Side-chain recognition between a nanobody and a cupin domain

The target, a cupin type-2 domain-containing protein from Actinomycetes: MGRPRTEAWKTALTMLQDVTPPFIPEGAQAMTVVIEYPAGDGGAPPHKHPGPAFGLVLEGEMLMELEGEPERVIRAGEAFWEPGGDLIHYQDGNNRDDIPLKFTVTMMCAPGKPMFDIVPEEELAKRADRRAPRPA

The starting nanobody (VHH): EVQLLESGGGLVQPGGSLRLSCAASGRTSSLKIMAWFRQAPGKERELVSEIFLGVLINYADSVKGRFTISRDNSKNTLYLQMNSLKPEDTAVYYCNALASKRRDFYSYWGQGTLVTVSS

Modelled complex:
Amino acid sequence: MGRPRTEAWKTALTMLQDVTPPFIPEGAQAMTVVIEYPAGDGGAPPHKHPGPAFGLVLEGEMLMELEGEPERVIRAGEAFWEPGGDLIHYQDGNNRDDIPLKFTVTMMCAPGKPMFDIVPEEELAKRADRRAPRPA
Amino acid sequence: EVQLLESGGGLVQPGGSLRLSCAASGRTSSLKIMAWFRQAPGKERELVSEIFLGVLINYADSVKGRFTISRDNSKNTLYLQMNSLKPEDTAVYYCNALASKRRDFYSYWGQGTLVTVSS
């Protein structure tokens, strides 16, 4: 939340997310990181997470795409999340060519499992029909 | 365009060590993941180890504690230090890199380097 006014500051609360993840891994560890992608950067390749993840864009714009949902732009000050599990996270890259993207993400990780599982091209090909249509 | 060139393979006795190198050239700034895969005769190619965003490292269970992946950013070179080698580590080892662009991604593979572990 910004302060674009000349008036005195006051306490405020803005709900950015209120969601029910479909599951949380047993014994989950929560890990919060800050990620920075340079201008024009494509982000991570298609991947899966062992559990839900919750994020907030701090600077710039993220191009976000989850399997089964249209791609969308997440702007500074806006939150996003993903359920994890078998769902493919296709895009999290920088939507701007002129400024960096900076965001936080808190991941609910399964003990002993990697944060990211890169999806092999064969599996991507098998599941391509689950992607939402791309904008024209 | 990214080109990957592996080196360091060879013949080694059980218990020995080898260090594999993979030199990356071209548009390397877009690389998000670099990895080592291997393929033994008659088997499917399998992930050995990977490094994500330059910092997050995963290993296959069969190599944990024996193999170490690392990256030299100044040389754009990925390494795999292989210690305590076993005959079952015999395979062609491939360097792999993944680059992402908006709405797309690209996978690049090296030609492979043969590692033979035998007495």

The site consists largely of target loops, including G40 to P46, N94 to D97 and P114 to I118. Strand residues such as L63 and Q91 and helix residues E121 and L124 lie alongside. All structures and binding effects here are computed rather than measured, and may be mistaken.

Numbering is sequential along each chain, not by an antibody scheme. Residues belong to the nanobody unless marked as the target's. Each mutant is made from, and compared with, the current lead, initially the starting sequence.

1. F52Y and L98Y introduce two tyrosines. F52 in CDR2 rests against target A44 and F116, and L98 in CDR3 against target P45. The prediction is no change in binding, and neither is kept. Y52 exchanges target A44 for a hydrogen bond to target Y37, while Y98 adds target I118. These gains may be offset by losses, including the contact of K32 with target P45.

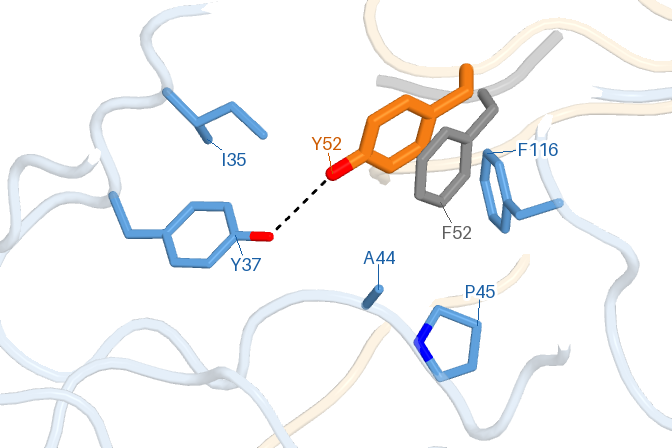
F52Y beside target Y37, A44, P45 and F116, with the old side chain gray, the new one orange and target residues blue. These views use one predicted model apiece and draw its polar contacts as dashes; the text follows the consensus of the predictions, so the two can differ.

2. L56Y is paired with R102Q. L56 in CDR2 touches target M115 and F116. R102 in CDR3 lies against target L63 and N95, hydrogen-bonds to the backbone of target N94 and N95, and forms a salt bridge with target D97. When both are applied, binding should weaken, so the lead stands. Y56 trades target F116 for target V33, and Q102 makes only a backbone hydrogen bond with target G42. Losing the arginine's network is a plausible cause, though the pair is not separated.

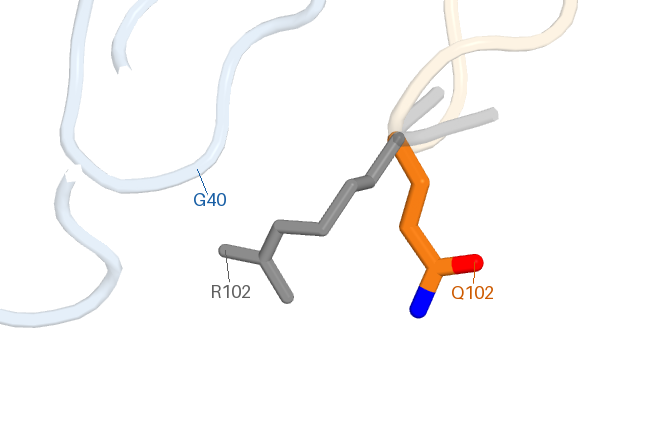
R102Q near target G40, with the old binder laid onto the new pose.

3. F105L replaces a CDR3 ring that touches target P46, E121 and L124. The modelled interface is likely worse than that of the current lead, and the mutant is dropped. L105 meets target P45 and P46 but misses the helix, and S100 loses its hydrogen bond to target G43. In this setting, the ring may help seat the loop.

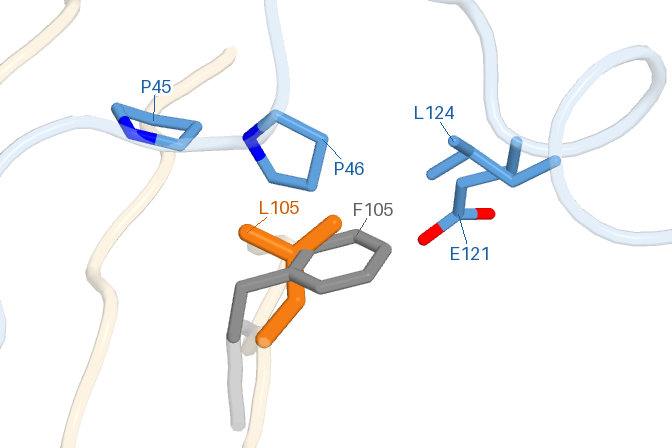
F105L with target P45, P46, E121 and L124.

4. L53P and N58Y alter CDR2, where L53 grazes target Y37 and N58 touches target P114. In the model the pair seems to hurt binding, and it is discarded. Y58 retains the old contact, P53 has no lasting one, and F52 loses target A44. Proline's backbone constraint could disturb the loop, but either substitution may be responsible.

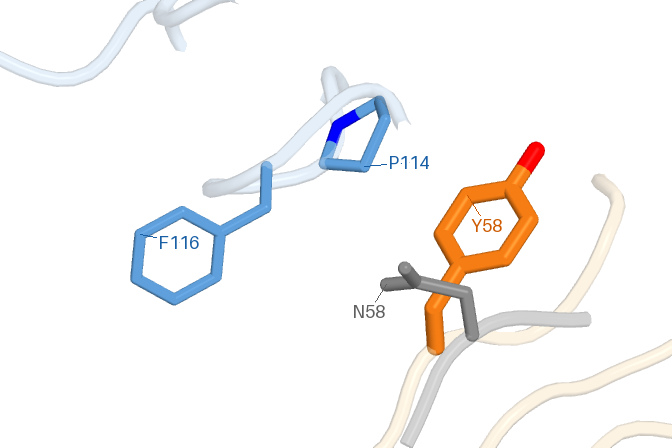
N58Y with target P114 and F116.

5. I33V removes one carbon from a CDR1 side chain that meets target P45 and I118. With it, the nanobody is expected to outbind the current lead, and this mutant takes its place. Valine keeps both partners, so the contacts do not explain the gain. The smaller branched group may simply fit more easily.

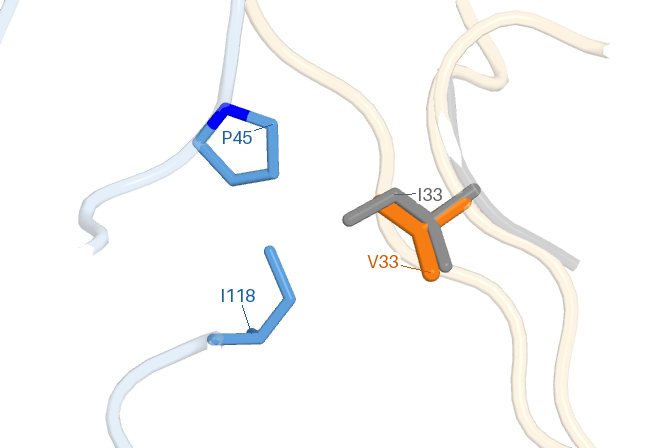
I33V with target P45 and I118.

6. F105R puts a positive charge in place of the ring beside target P46, E121 and L124. The result is a predicted worse binder, which is not retained. R105 keeps target P46 and forms a salt bridge with target E121, but loses target L124, and the S100 hydrogen bond disappears again. An exposed ion pair apparently does not compensate.

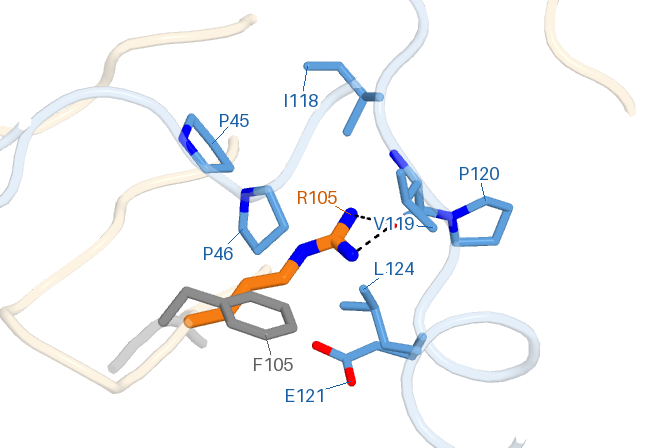
F105R with target P45, P46, E121 and L124.

7. L98Y, now alone, enlarges the leucine touching target P45. Predicted binding should persist unchanged, and leucine stays. Tyrosine adds target I118 while K32 loses target P45, as in the first mutant, suggesting that the ring merely redistributes contact.

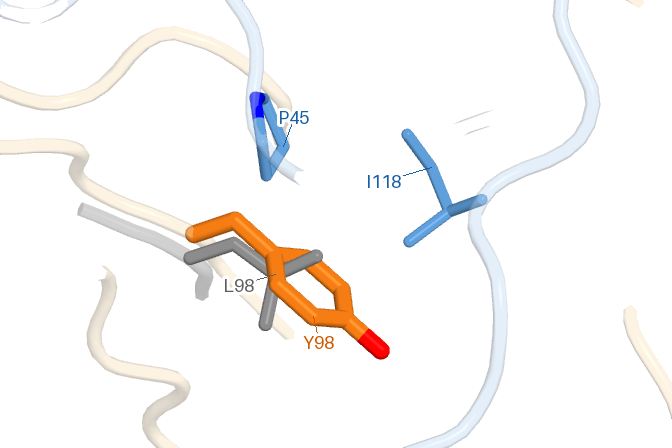
L98Y with target P45 and I118.

8. R102S and F105S shorten two CDR3 residues. R102 engages target L63, N94, N95 and D97, while F105 spans target P46, E121 and L124. The computed interface is likely poorer than the lead's, and both are rejected. S102 only brushes target Q91 and R134, and S105 keeps just target P46. Serine probably lacks the reach of either original, though their shares of the loss are unknown.

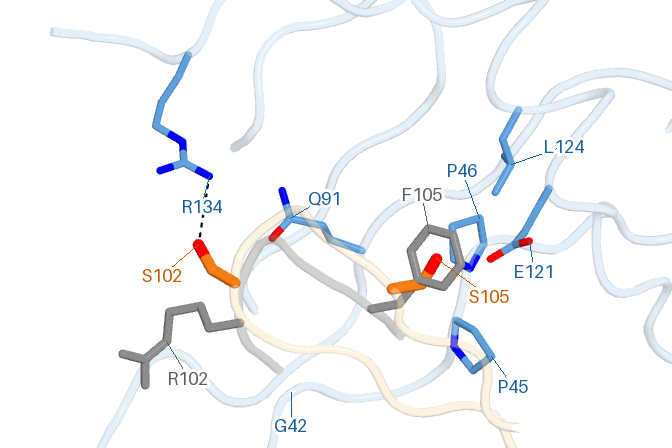
R102S and F105S with target P46, Q91, E121, L124 and R134.

9. S107Y enlarges a CDR3 serine that hardly reaches target E121. It seems not to matter for predicted binding and is left out. Y107 lies against target E121 and L124 and hydrogen-bonds to the backbone of target V119. Small losses at S100 and R103 may cancel these additions.

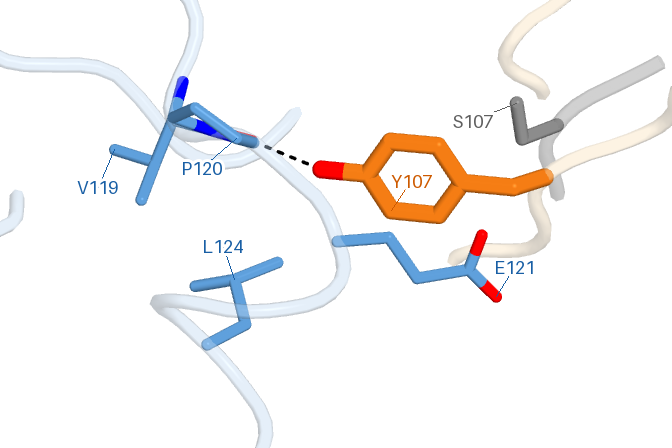
S107Y with target V119, P120, E121 and L124.

10. L98V shortens the side chain resting on target P45. The mutant is expected to track the current lead closely and does not replace it. Valine touches target P45 and I118, as tyrosine does, so this position appears tolerant of size.

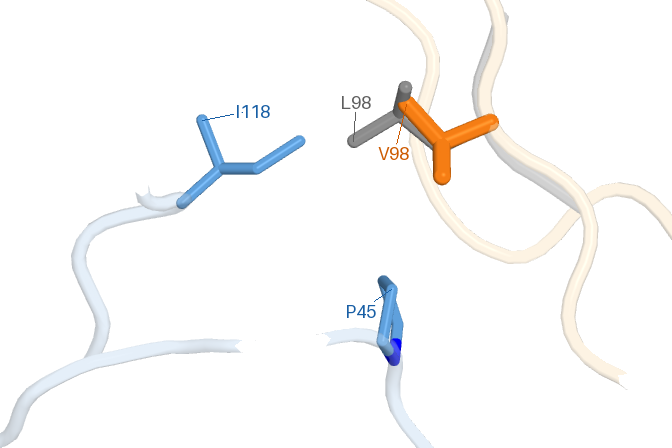
L98V with target P45 and I118.

11. L53I shifts the branch point of a residue in marginal contact with target Y37. No change in binding is predicted, and L53 remains. Isoleucine finds no steady partner, so there is probably little to gain or lose.

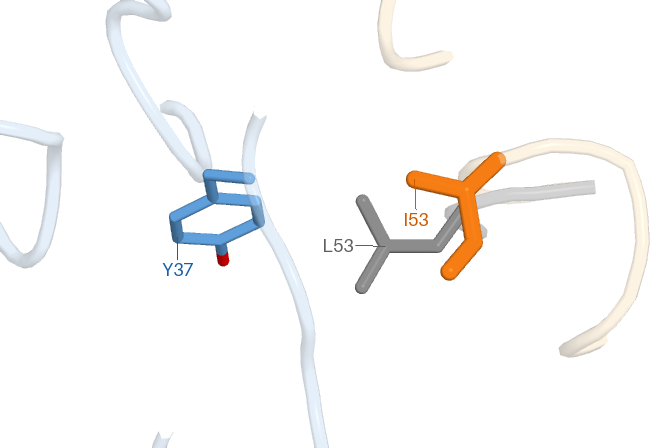
L53I near target Y37.

12. S107N places an amide where serine skims target E121. With it applied, modelled binding should hold level, and the lead is unchanged. N107 touches and hydrogen-bonds to that glutamate, but such a bond may be worth little more than the bonds to water it replaces.

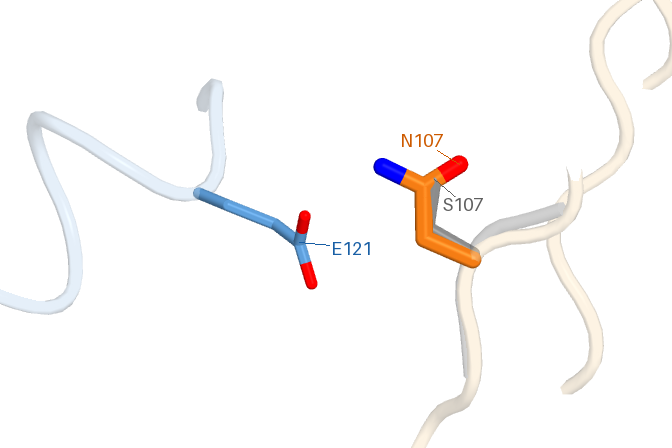
S107N with target E121.

13. R103D reverses a CDR3 charge. R103 lies along target L63, E71, Q91 and R134, forms a salt bridge with target E71, and hydrogen-bonds through its backbone to target Q91 and R134. The predicted interface is likely worse than the lead's, so arginine stays. D103 pairs with target R131 and R134 but sits close to target E65 and E71. Repulsion and the lost network probably outweigh the new salt bridges.

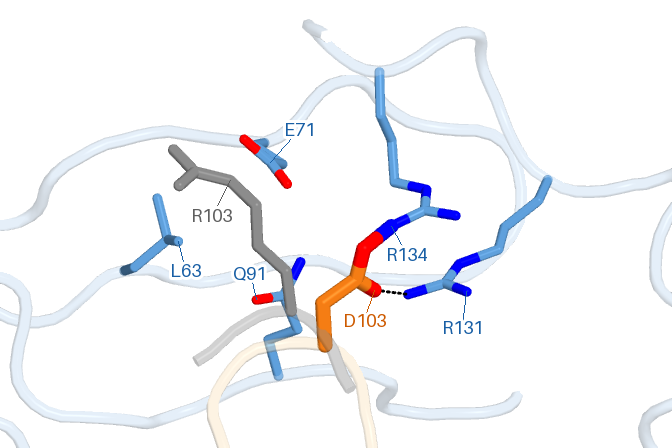
R103D with target L63, E71, Q91, R131 and R134.

14. R103I puts a branched hydrocarbon in place of the arginine that engages target L63, E71, Q91 and R134. It seems to hurt computed binding severely and is discarded. I103 has only faint contact with target Q91 and R134. Unlike aspartate, it offers no substitute salt bridges, which may explain the larger loss.

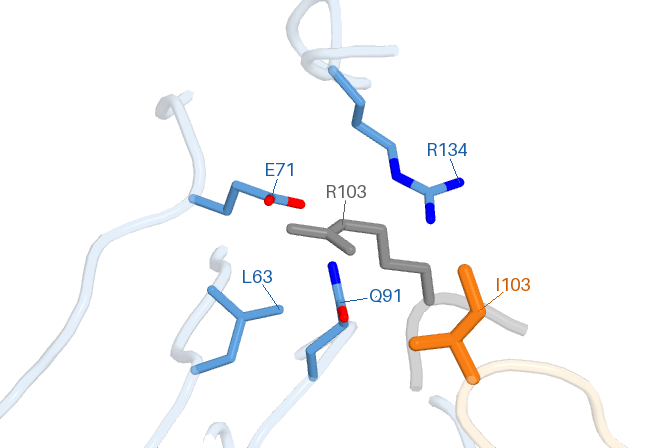
R103I with target L63, E71, Q91 and R134.

15. N58F accompanies R103V. N58 touches target P114, and R103 holds its network around target E71. With both included, the nanobody is expected to fall far short of the current lead, and neither is kept. F58 spreads over target G112, K113 and P114, while V103 scarcely meets target G42, Q91 and R134. The resemblance to R103I points to the missing arginine, although N58F is not isolated.

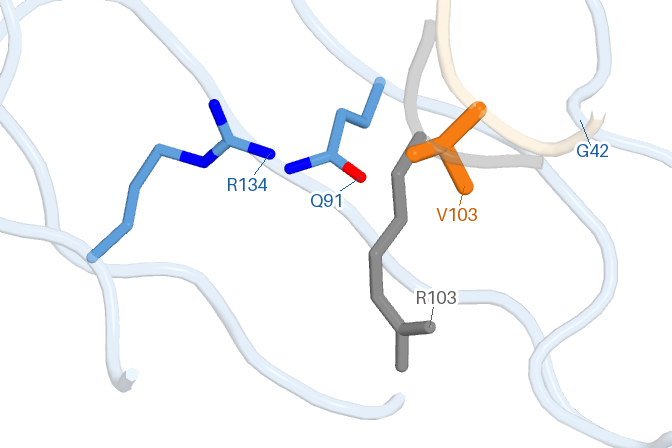
R103V with target G42, Q91 and R134, the old binder laid onto the new pose.

16. L56I and S100T introduce two β-branched residues. L56 touches target M115 and F116, while S100 in CDR3 rests on target G42 and hydrogen-bonds to the backbone of target G43. The pair gives a predicted better binder, which becomes the lead. I56 keeps the same partners. T100 preserves the hydrogen bond and adds close contact with target G43 and P45, and K32 also bonds to the target G43 backbone. Threonine's methyl may fill space beside the glycines, but the credit cannot be divided.

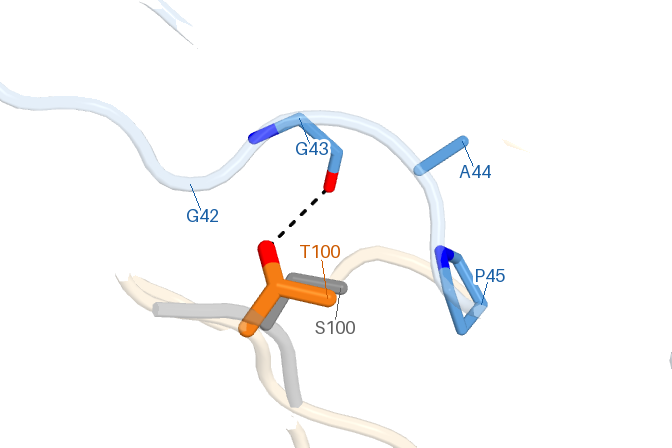
S100T with target G42, G43, A44 and P45.

17. F52I replaces a ring that now touches target A44, P45, F116 and I118. When it is applied, predicted binding should strengthen, and the mutant becomes the lead. I52 keeps only target F116 and I118, but L53 now meets target A44 and F116, and S107 hydrogen-bonds to target E121. Although K32 loses its new bond, the smaller side chain may let its neighbors settle closer.

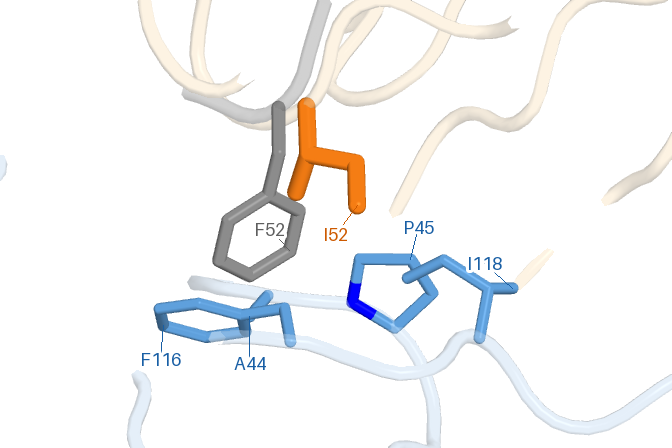
F52I with target A44, P45, F116 and I118.

18. F105L is tried in the current lead, where the ring touches target P46 and L124. The modelled interface is likely equal to the lead's, and phenylalanine stays. L105 again meets target P45 and P46, this time without costing position 100 its hydrogen bond. The intervening substitutions may have made the loop less dependent on the ring.

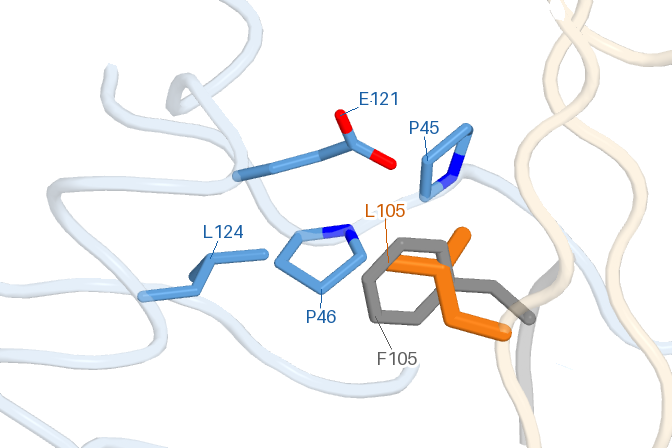
F105L with target P45, P46, E121 and L124.

The best design overall carries I33V, F52I, L56I and S100T. It is predicted to bind far better than the start, with a confidently modelled interface.

Its sequence: EVQLLESGGGLVQPGGSLRLSCAASGRTSSLKVMAWFRQAPGKERELVSEIILGVIINYADSVKGRFTISRDNSKNTLYLQMNSLKPEDTAVYYCNALATKRRDFYSYWGQGTLVTVSS

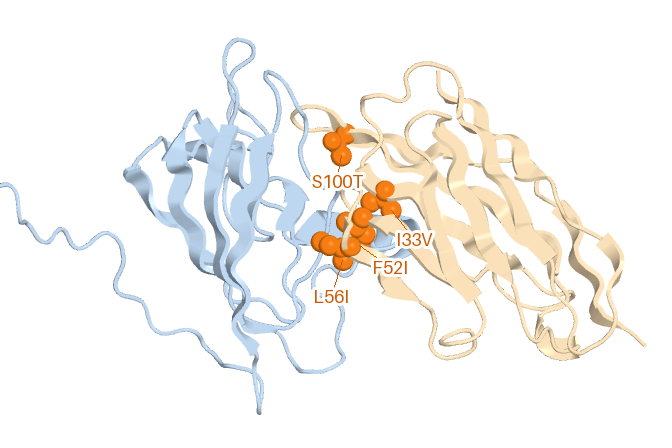
The final complex, with the target pale blue, the binder pale orange and side chains that differ from the start as orange spheres.

The predictions favor two arginines in CDR3: R103 paired with target E71, and R102 with target D97. The evidence is firmest at 103, since 102 is changed only alongside other residues. They also favor compact, branched hydrophobic side chains at 33, 52 and 56, facing target P45, M115, F116 and I118. Threonine at 100, supported only jointly with I56, fits the target's glycine-rich loop, where K32 keeps a salt bridge with target D41.

Position 105 prefers a sizeable nonpolar group against target P46, with phenylalanine the safer choice and leucine tolerated in the final setting. Positions 98 and 107 accept the alternatives tried without predicted gain. The changes to avoid are acidic or short hydrophobic residues at 103, arginine at 105 and, more tentatively, shorter side chains at 102 or proline at 53.